# Mutating a minibinder against a DUF968 domain-containing protein

Target, a DUF968 domain-containing protein: MSKTKEEKKHLERVASLGCIVCRNSGRYDIPAEVHHIRNGAGIGRRNSHFETIPLCPAHHRTGGVGIAFHAAPRTFESIYGTERELLKQVQEILSS

Starting minibinder: QPHYEPDDEHPLYEAMVAEMKAAYREYPLKYPGDEEAYEKFVQAMDRIKEKYAAKGLYVEVPQ

This is the structural model for those sequences.
Amino acid sequence: MSKTKEEKKHLERVASLGCIVCRNSGRYDIPAEVHHIRNGAGIGRRNSHFETIPLCPAHHRTGGVGIAFHAAPRTFESIYGTERELLKQVQEILSS
Amino acid sequence: QPHYEPDDEHPLYEAMVAEMKAAYREYPLKYPGDEEAYEKFVQAMDRIKEKYAAKGLYVEVPQ
Repeated sequence: MSKTKEEKKHLERVASLGCIVCRNSGRYDIPAEVHHIRNGAGIGRRNSHFETIPLCPAHHRTGGVGIAFHAAPRTFESIYGTERELLKQVQEILSS
Repeated sequence: QPHYEPDDEHPLYEAMVAEMKAAYREYPLKYPGDEEAYEKFVQAMDRIKEKYAAKGLYVEVPQ
């Protein structure tokens, strides 16, 4: 499946924010990967690309339990905010 | 190596999370680009993980 021009621009804007967890700790310059929100919903490709948050490799994949989302998603969300809460923060930043 | 995940139904799960939240509050410059602050944060998280692993909180993901 290919991305539309608008989806591509959105993903670039998300990545350019730097890691949202690091931003909430006062560092705005930490390079981030794009993390697609984990939904049980149907197949909404457009929603998936517009429902993305920027996480550095440590907070996304490589940190341990209590640091990385993929190490322990519920524990991550308990400490740093749910995927939906972080998404809302990202969307507010992008719309300001 | 075997993969272990926290058992979020364990009666001590919320105690572990509370300790991890406290560690997150204690180390205000906890990001990968600040090696000193991040290393202290990682060490605190590893110590909490080991404490609760010893209490049986972590379960092996199937092998």

All structures and outcomes here are computed predictions, and none has been measured in an experiment.

## F41K

What does F41K, in binder helix 2, do to the starting design, which serves as the reference?

Result: Predicted affinity is much lower. F41 rests against target I67, whereas lysine finds no stable partner. Binder V42 picks up I67, but hydrogen bonds to target R74, T75 and S78 are lost. A charge probably suits this nonpolar spot poorly.

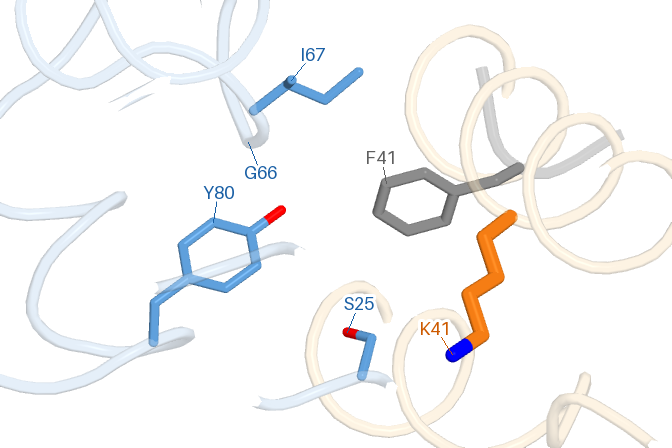
F41K near target G66, I67 and Y80, with the old side chain gray, the new one orange and target residues blue. The close-ups each come from a single predicted structure, whose polar contacts are dashed; the text counts only contacts that most of the models share.

## D8T+M20G+M45E

How does a design fare with D8T in a loop, M20G in helix 1 and M45E in helix 2?

Result: It underperforms badly in silico and cannot be placed reliably on the target. In the reference, D8 forms a salt bridge with target R74, and the methionines cover target V65, G66, I67 and I79. Losing the charge pair or the nonpolar cover could be responsible.

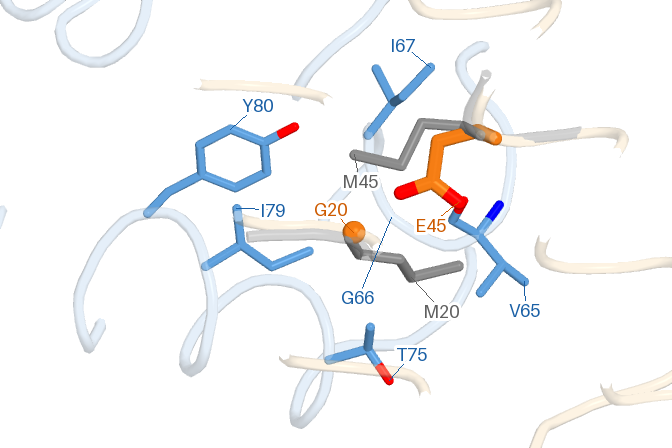
M45E and M20G, overlaid on the reference pose, near target V65, G66, I67 and I79.

## Y13H

What happens when Y13H puts a smaller ring in helix 1?

Result: The mutation is expected to reduce affinity. Histidine retains a hydrogen bond to target T75 but loses tyrosine's bond to that residue's backbone and its packing against target R74. Shorter reach is a plausible cause.

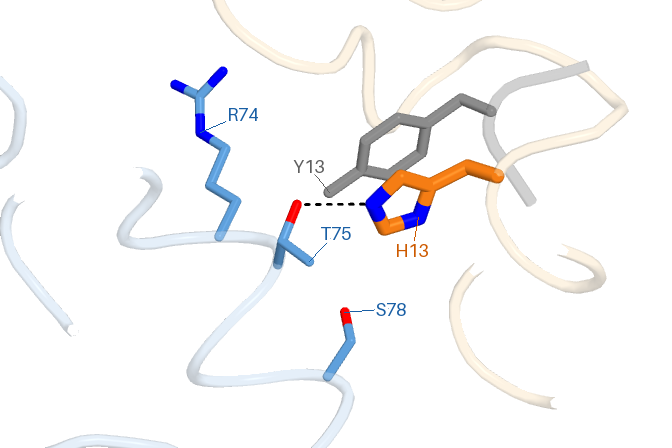
Y13H beside target R74, T75 and S78.

## D8L+Y13A+M45G

What comes of combining D8L, Y13A and M45G?

Result: The set is predicted to be highly damaging, and no dependable binding mode emerges. Leucine cannot form a salt bridge with target R74, alanine has no side-chain group to hydrogen-bond with target T75, and glycine offers no side chain to target G66 and I67. Their individual costs are unknown.

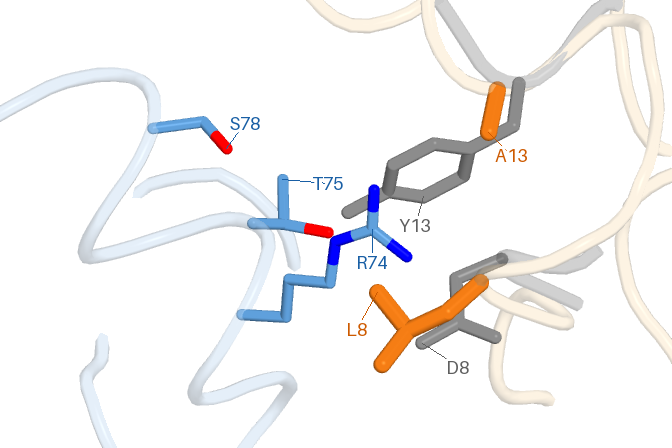
D8L and Y13A, overlaid on the reference pose, near target R74 and T75.

## Y24L+Y31W+M45W

How do Y24L in helix 1, Y31W in the following loop and M45W compare with the reference?

Result: Predicted affinity is far lower, with the binder's placement uncertain. Y24 and Y31 normally hydrogen-bond to target S25 and R27, respectively, and both replacements lack the hydroxyl. Tryptophan at 45 may also crowd target G66 and I67.

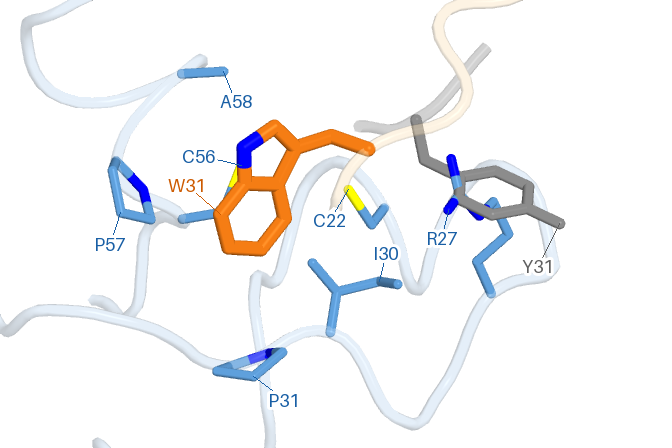
Y31W near target C22, R27 and I30.

## M20H

What is the effect of M20H alone?

Result: It is predicted to be strongly deleterious. Histidine still meets target G66 and I79 but gives up methionine's contact with target V65. The binder shifts, and its Y31 loses the hydrogen bond to target R27. This patch seems to prefer a flexible, nonpolar chain to a polar ring.

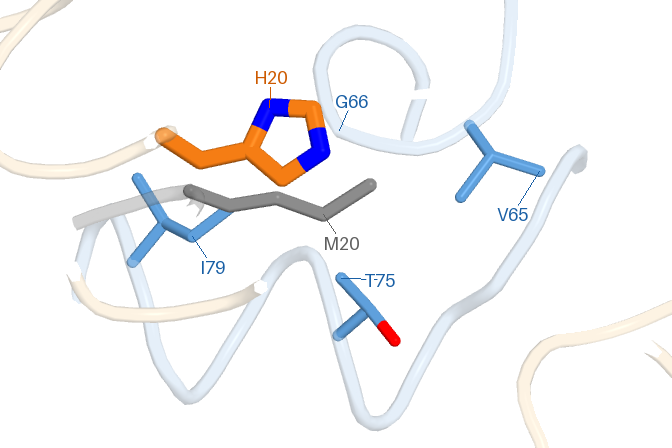
M20H among target V65, G66 and I79.

## V17K+M20W+P32W

What if V17K and M20W in helix 1 accompany the loop mutation P32W?

Result: The design falls far short of the reference in silico and yields no trustworthy complex. Tryptophan may be too bulky where M20 meets target V65, G66 and I79, or where P32 meets target C56 and A58. V17 only grazes target S78, though lysine could contribute too.

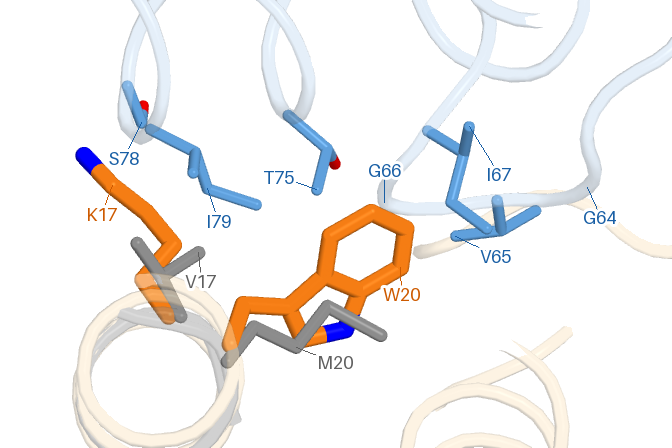
M20W and V17K, overlaid on the reference pose, near target V65, S78 and I79.

## D8Y+Y24S+M45H

How does the binder respond to D8Y, Y24S and M45H?

Result: These mutations are expected to reduce affinity sharply, and the new contacts cannot be established. Likely liabilities include removing the charge opposite target R74, losing the ring against target I79 and Y80, and adding polarity beside target I67.

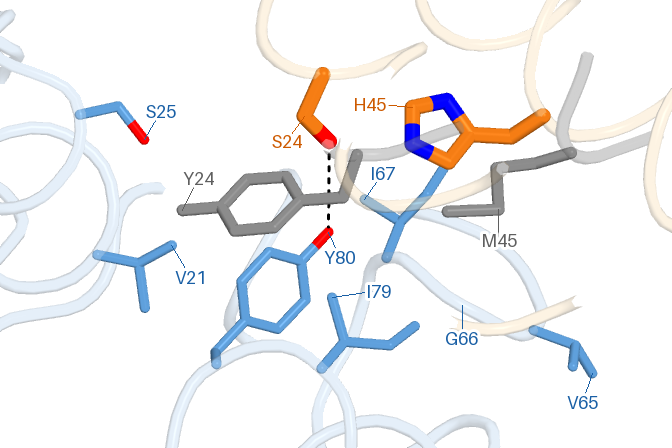
M45H and Y24S near target S25, I67, I79 and Y80.

## Y13E+Y24M+Y31Q

What follows when Y13E, Y24M and Y31Q replace tyrosines together?

Result: The combination is predicted to be very damaging, leaving the binding mode unresolved. The reference rings lie against target R74, I79 and R27, among others, and also make hydrogen bonds. Flexible replacements may fail to reproduce that mix.

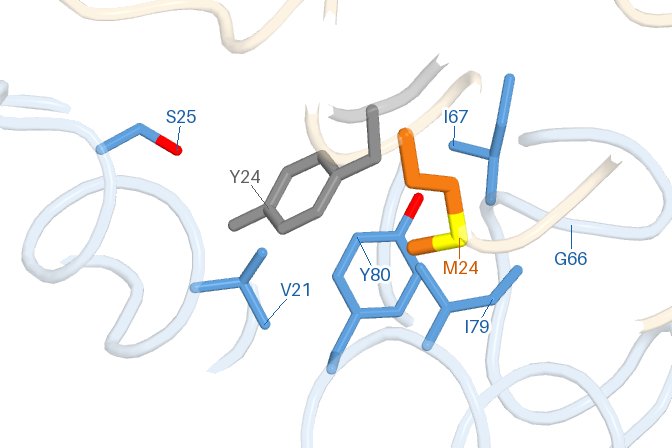
Y24M, overlaid on the reference pose, near target S25, I79 and Y80.

## K30E

What does K30E, a charge reversal at the end of helix 1, do?

Result: Predicted affinity drops steeply. Lysine only brushes target S25 and H59, and glutamate is similarly peripheral, near target S25, G26 and R27. The cost may be indirect, since neighboring binder Y31 loses its contact with target C22 and its hydrogen bond to target R27.

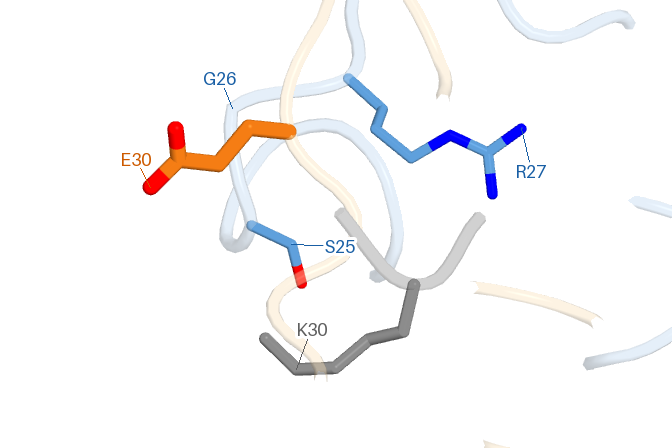
K30E near target S25, G26 and R27, with the old binder overlaid on the new pose.

## M20K+P32Y+Y58M

How does M20K fare alongside the loop mutations P32Y and Y58M?

Result: The design underperforms by a wide margin in silico, with no reliable placement. Lysine would bring charge to the nonpolar patch at target V65 and I79. Disturbing P32 at target C56 and A58, or Y58 at target V65, may also matter.

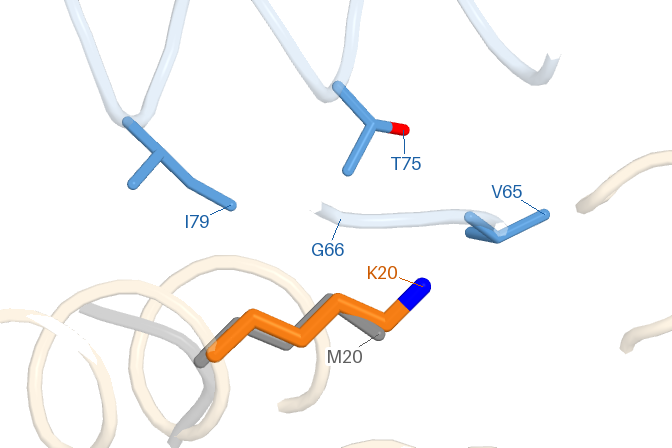
M20K, overlaid on the reference pose, near target V65, G66 and I79.

## D8E+M20L+D46R

What about D8E and M20L together with D46R in helix 2?

Result: Predicted affinity is much lower, and the model settles on no convincing complex. D8E keeps the charge that faces target R74 and M20L stays hydrophobic, so exact shape may matter. However, the charge reversal at D46, which has no lasting target contact, cannot be ruled out.

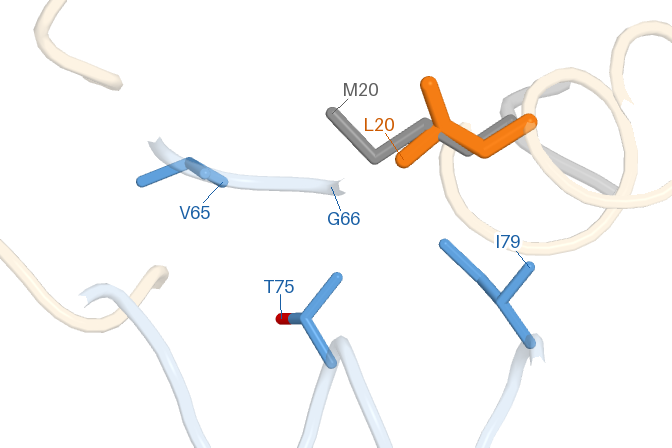
M20L near target V65, G66 and I79.

## Y13H+Y31Q+Y58T

Where do Y13H, Y31Q and Y58T leave the design?

Result: Together they are predicted to be highly deleterious. The binder moves, and H13 merely skims target T75 and S78. Q31 still touches target R27 but loses the hydrogen bond, while T58 lets go of target V65. The smaller side chains probably cover too little surface.

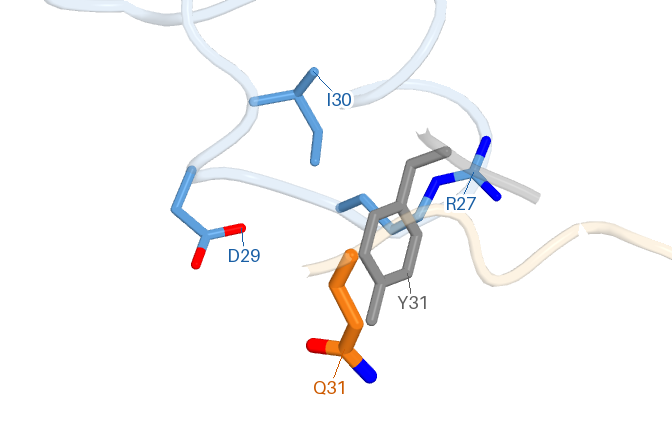
Y31Q near target R27, D29 and I30, with the old binder overlaid on the new pose.

## M16L+Y24F+Y38R

What do M16L and Y24F in helix 1 do with Y38R in helix 2?

Result: They are expected to reduce affinity. In a shifted pose, F24 lies against target V21, S25 and Y80 without tyrosine's hydrogen bond to S25. Position 16 loses a faint contact with target T75, as does position 38 with target A58 and I67. No single mutation can be blamed.

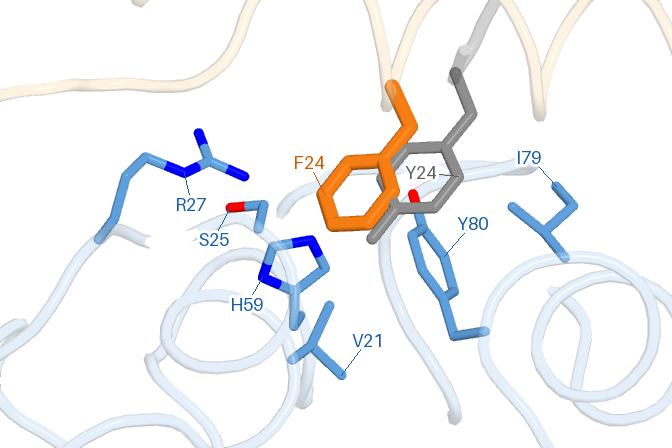
Y24F near target V21, S25, I79 and Y80.

## D34S

What is the effect of D34S, in the loop between the helices?

Result: Predicted affinity is much higher, and this design becomes the reference. Neither aspartate nor serine holds a target contact. Elsewhere, binder G33 gains a backbone-to-backbone hydrogen bond with target S25, binder L29 settles against S25, and binder K21 leans on target S78. Hydrogen bonds from binder D8, K21 and Y24 are lost. Serine may let the loop sit differently, although the contacts do not show why.

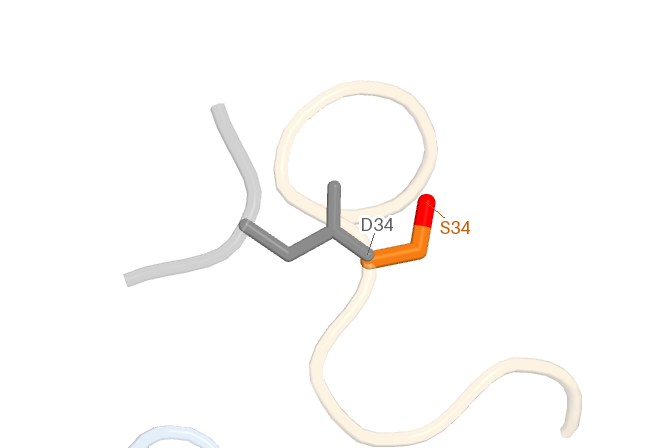
D34S, with the old binder overlaid on the new pose and no target residue close enough to draw.

## P6A

How does P6A, in the N-terminal loop, affect the reference carrying D34S?

Result: It is predicted to be severely damaging. Proline nestles against target V65 and A72, whereas alanine keeps neither contact, and binder L29 also leaves target S25. The ring probably supplies both nonpolar surface and loop rigidity.

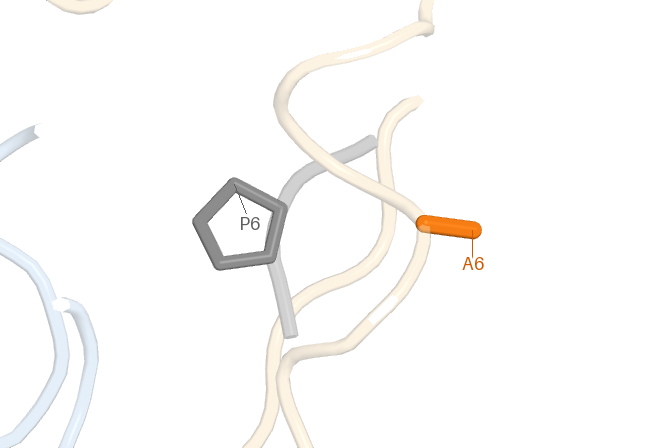
P6A, with the old binder overlaid on the new pose and no target residue close enough to draw.

## P6I+Y13I+G33R

What happens with P6I, Y13I and the loop mutation G33R?

Result: The design greatly underperforms the reference in silico. R33 preserves the backbone bond to target S25 and adds contacts with target G26 and Y28. However, I6 scarcely reaches target V65, I13 loses the hydrogen bond to target T75, and binder D8 loses its salt bridge with target R74. These losses appear to outweigh the gains.

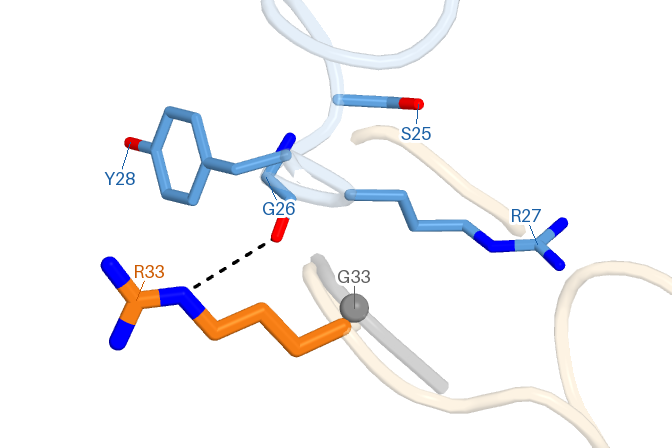
G33R beside target S25, G26, R27 and Y28.

## P28M+E39K+A53H

How does P28M in helix 1 fare with E39K and A53H in helix 2?

Result: The set is expected to enhance affinity and is carried forward. M28 rests against target S25, which proline only grazes, while positions 39 and 53 have no stable target contact before or after. Binder E5 gains contacts with target A72 and R74, although binder P6, M20 and K21 each lose some packing. Methionine may add reach and suit the helix better, but its share is not isolated.

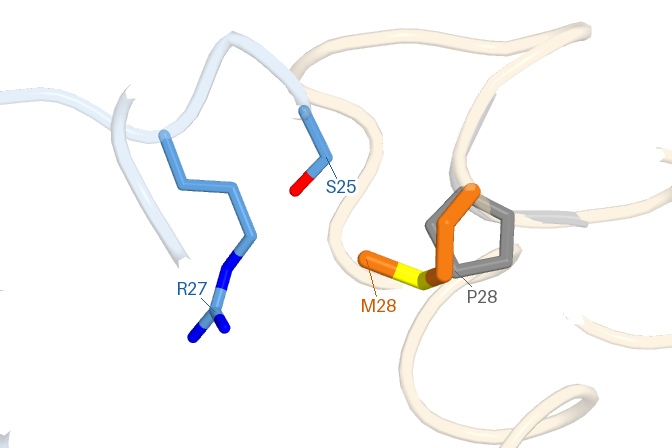
P28M beside target S25 and R27.

## What does this target want from a binder?

The best design overall carries D34S+P28M+E39K+A53H, and its predicted affinity is far higher than that of the starting design.

Its sequence: QPHYEPDDEHPLYEAMVAEMKAAYREYMLKYPGSEEAYKKFVQAMDRIKEKYHAKGLYVEVPQ

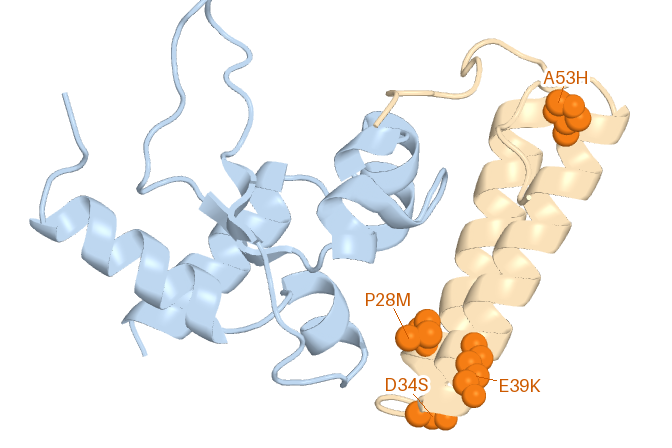
The final complex, with the target pale blue, the binder pale orange and side chains that differ from the start as orange spheres.

The predictions favor nonpolar cover over target V65, G66, I79 and Y80, supplied by binder P6, M20, Y24 and M45. Around target R74 and T75, they favor aspartate at binder position 8 for the salt bridge and tyrosine at 13 for hydrogen bonding. Nearby, binder Y4 and E5 bond backbone to backbone with target A71.

Near target S25, the favored design places methionine at 28 and the backbone of G33 against the target, with serine rather than aspartate at 34. Binder E35 and Y38 engage target R27 through a salt bridge and packing, while the starting contacts of binder Y31, P32 and F41 no longer feature.

The predictions disfavor lysine at binder position 41, histidine at 13 or 20, glutamate at 30 and alanine at 6. They also argue against replacing several well-engaged side chains at once: the predicted gains come from mutating positions with little or no target contact while keeping the main interface residues.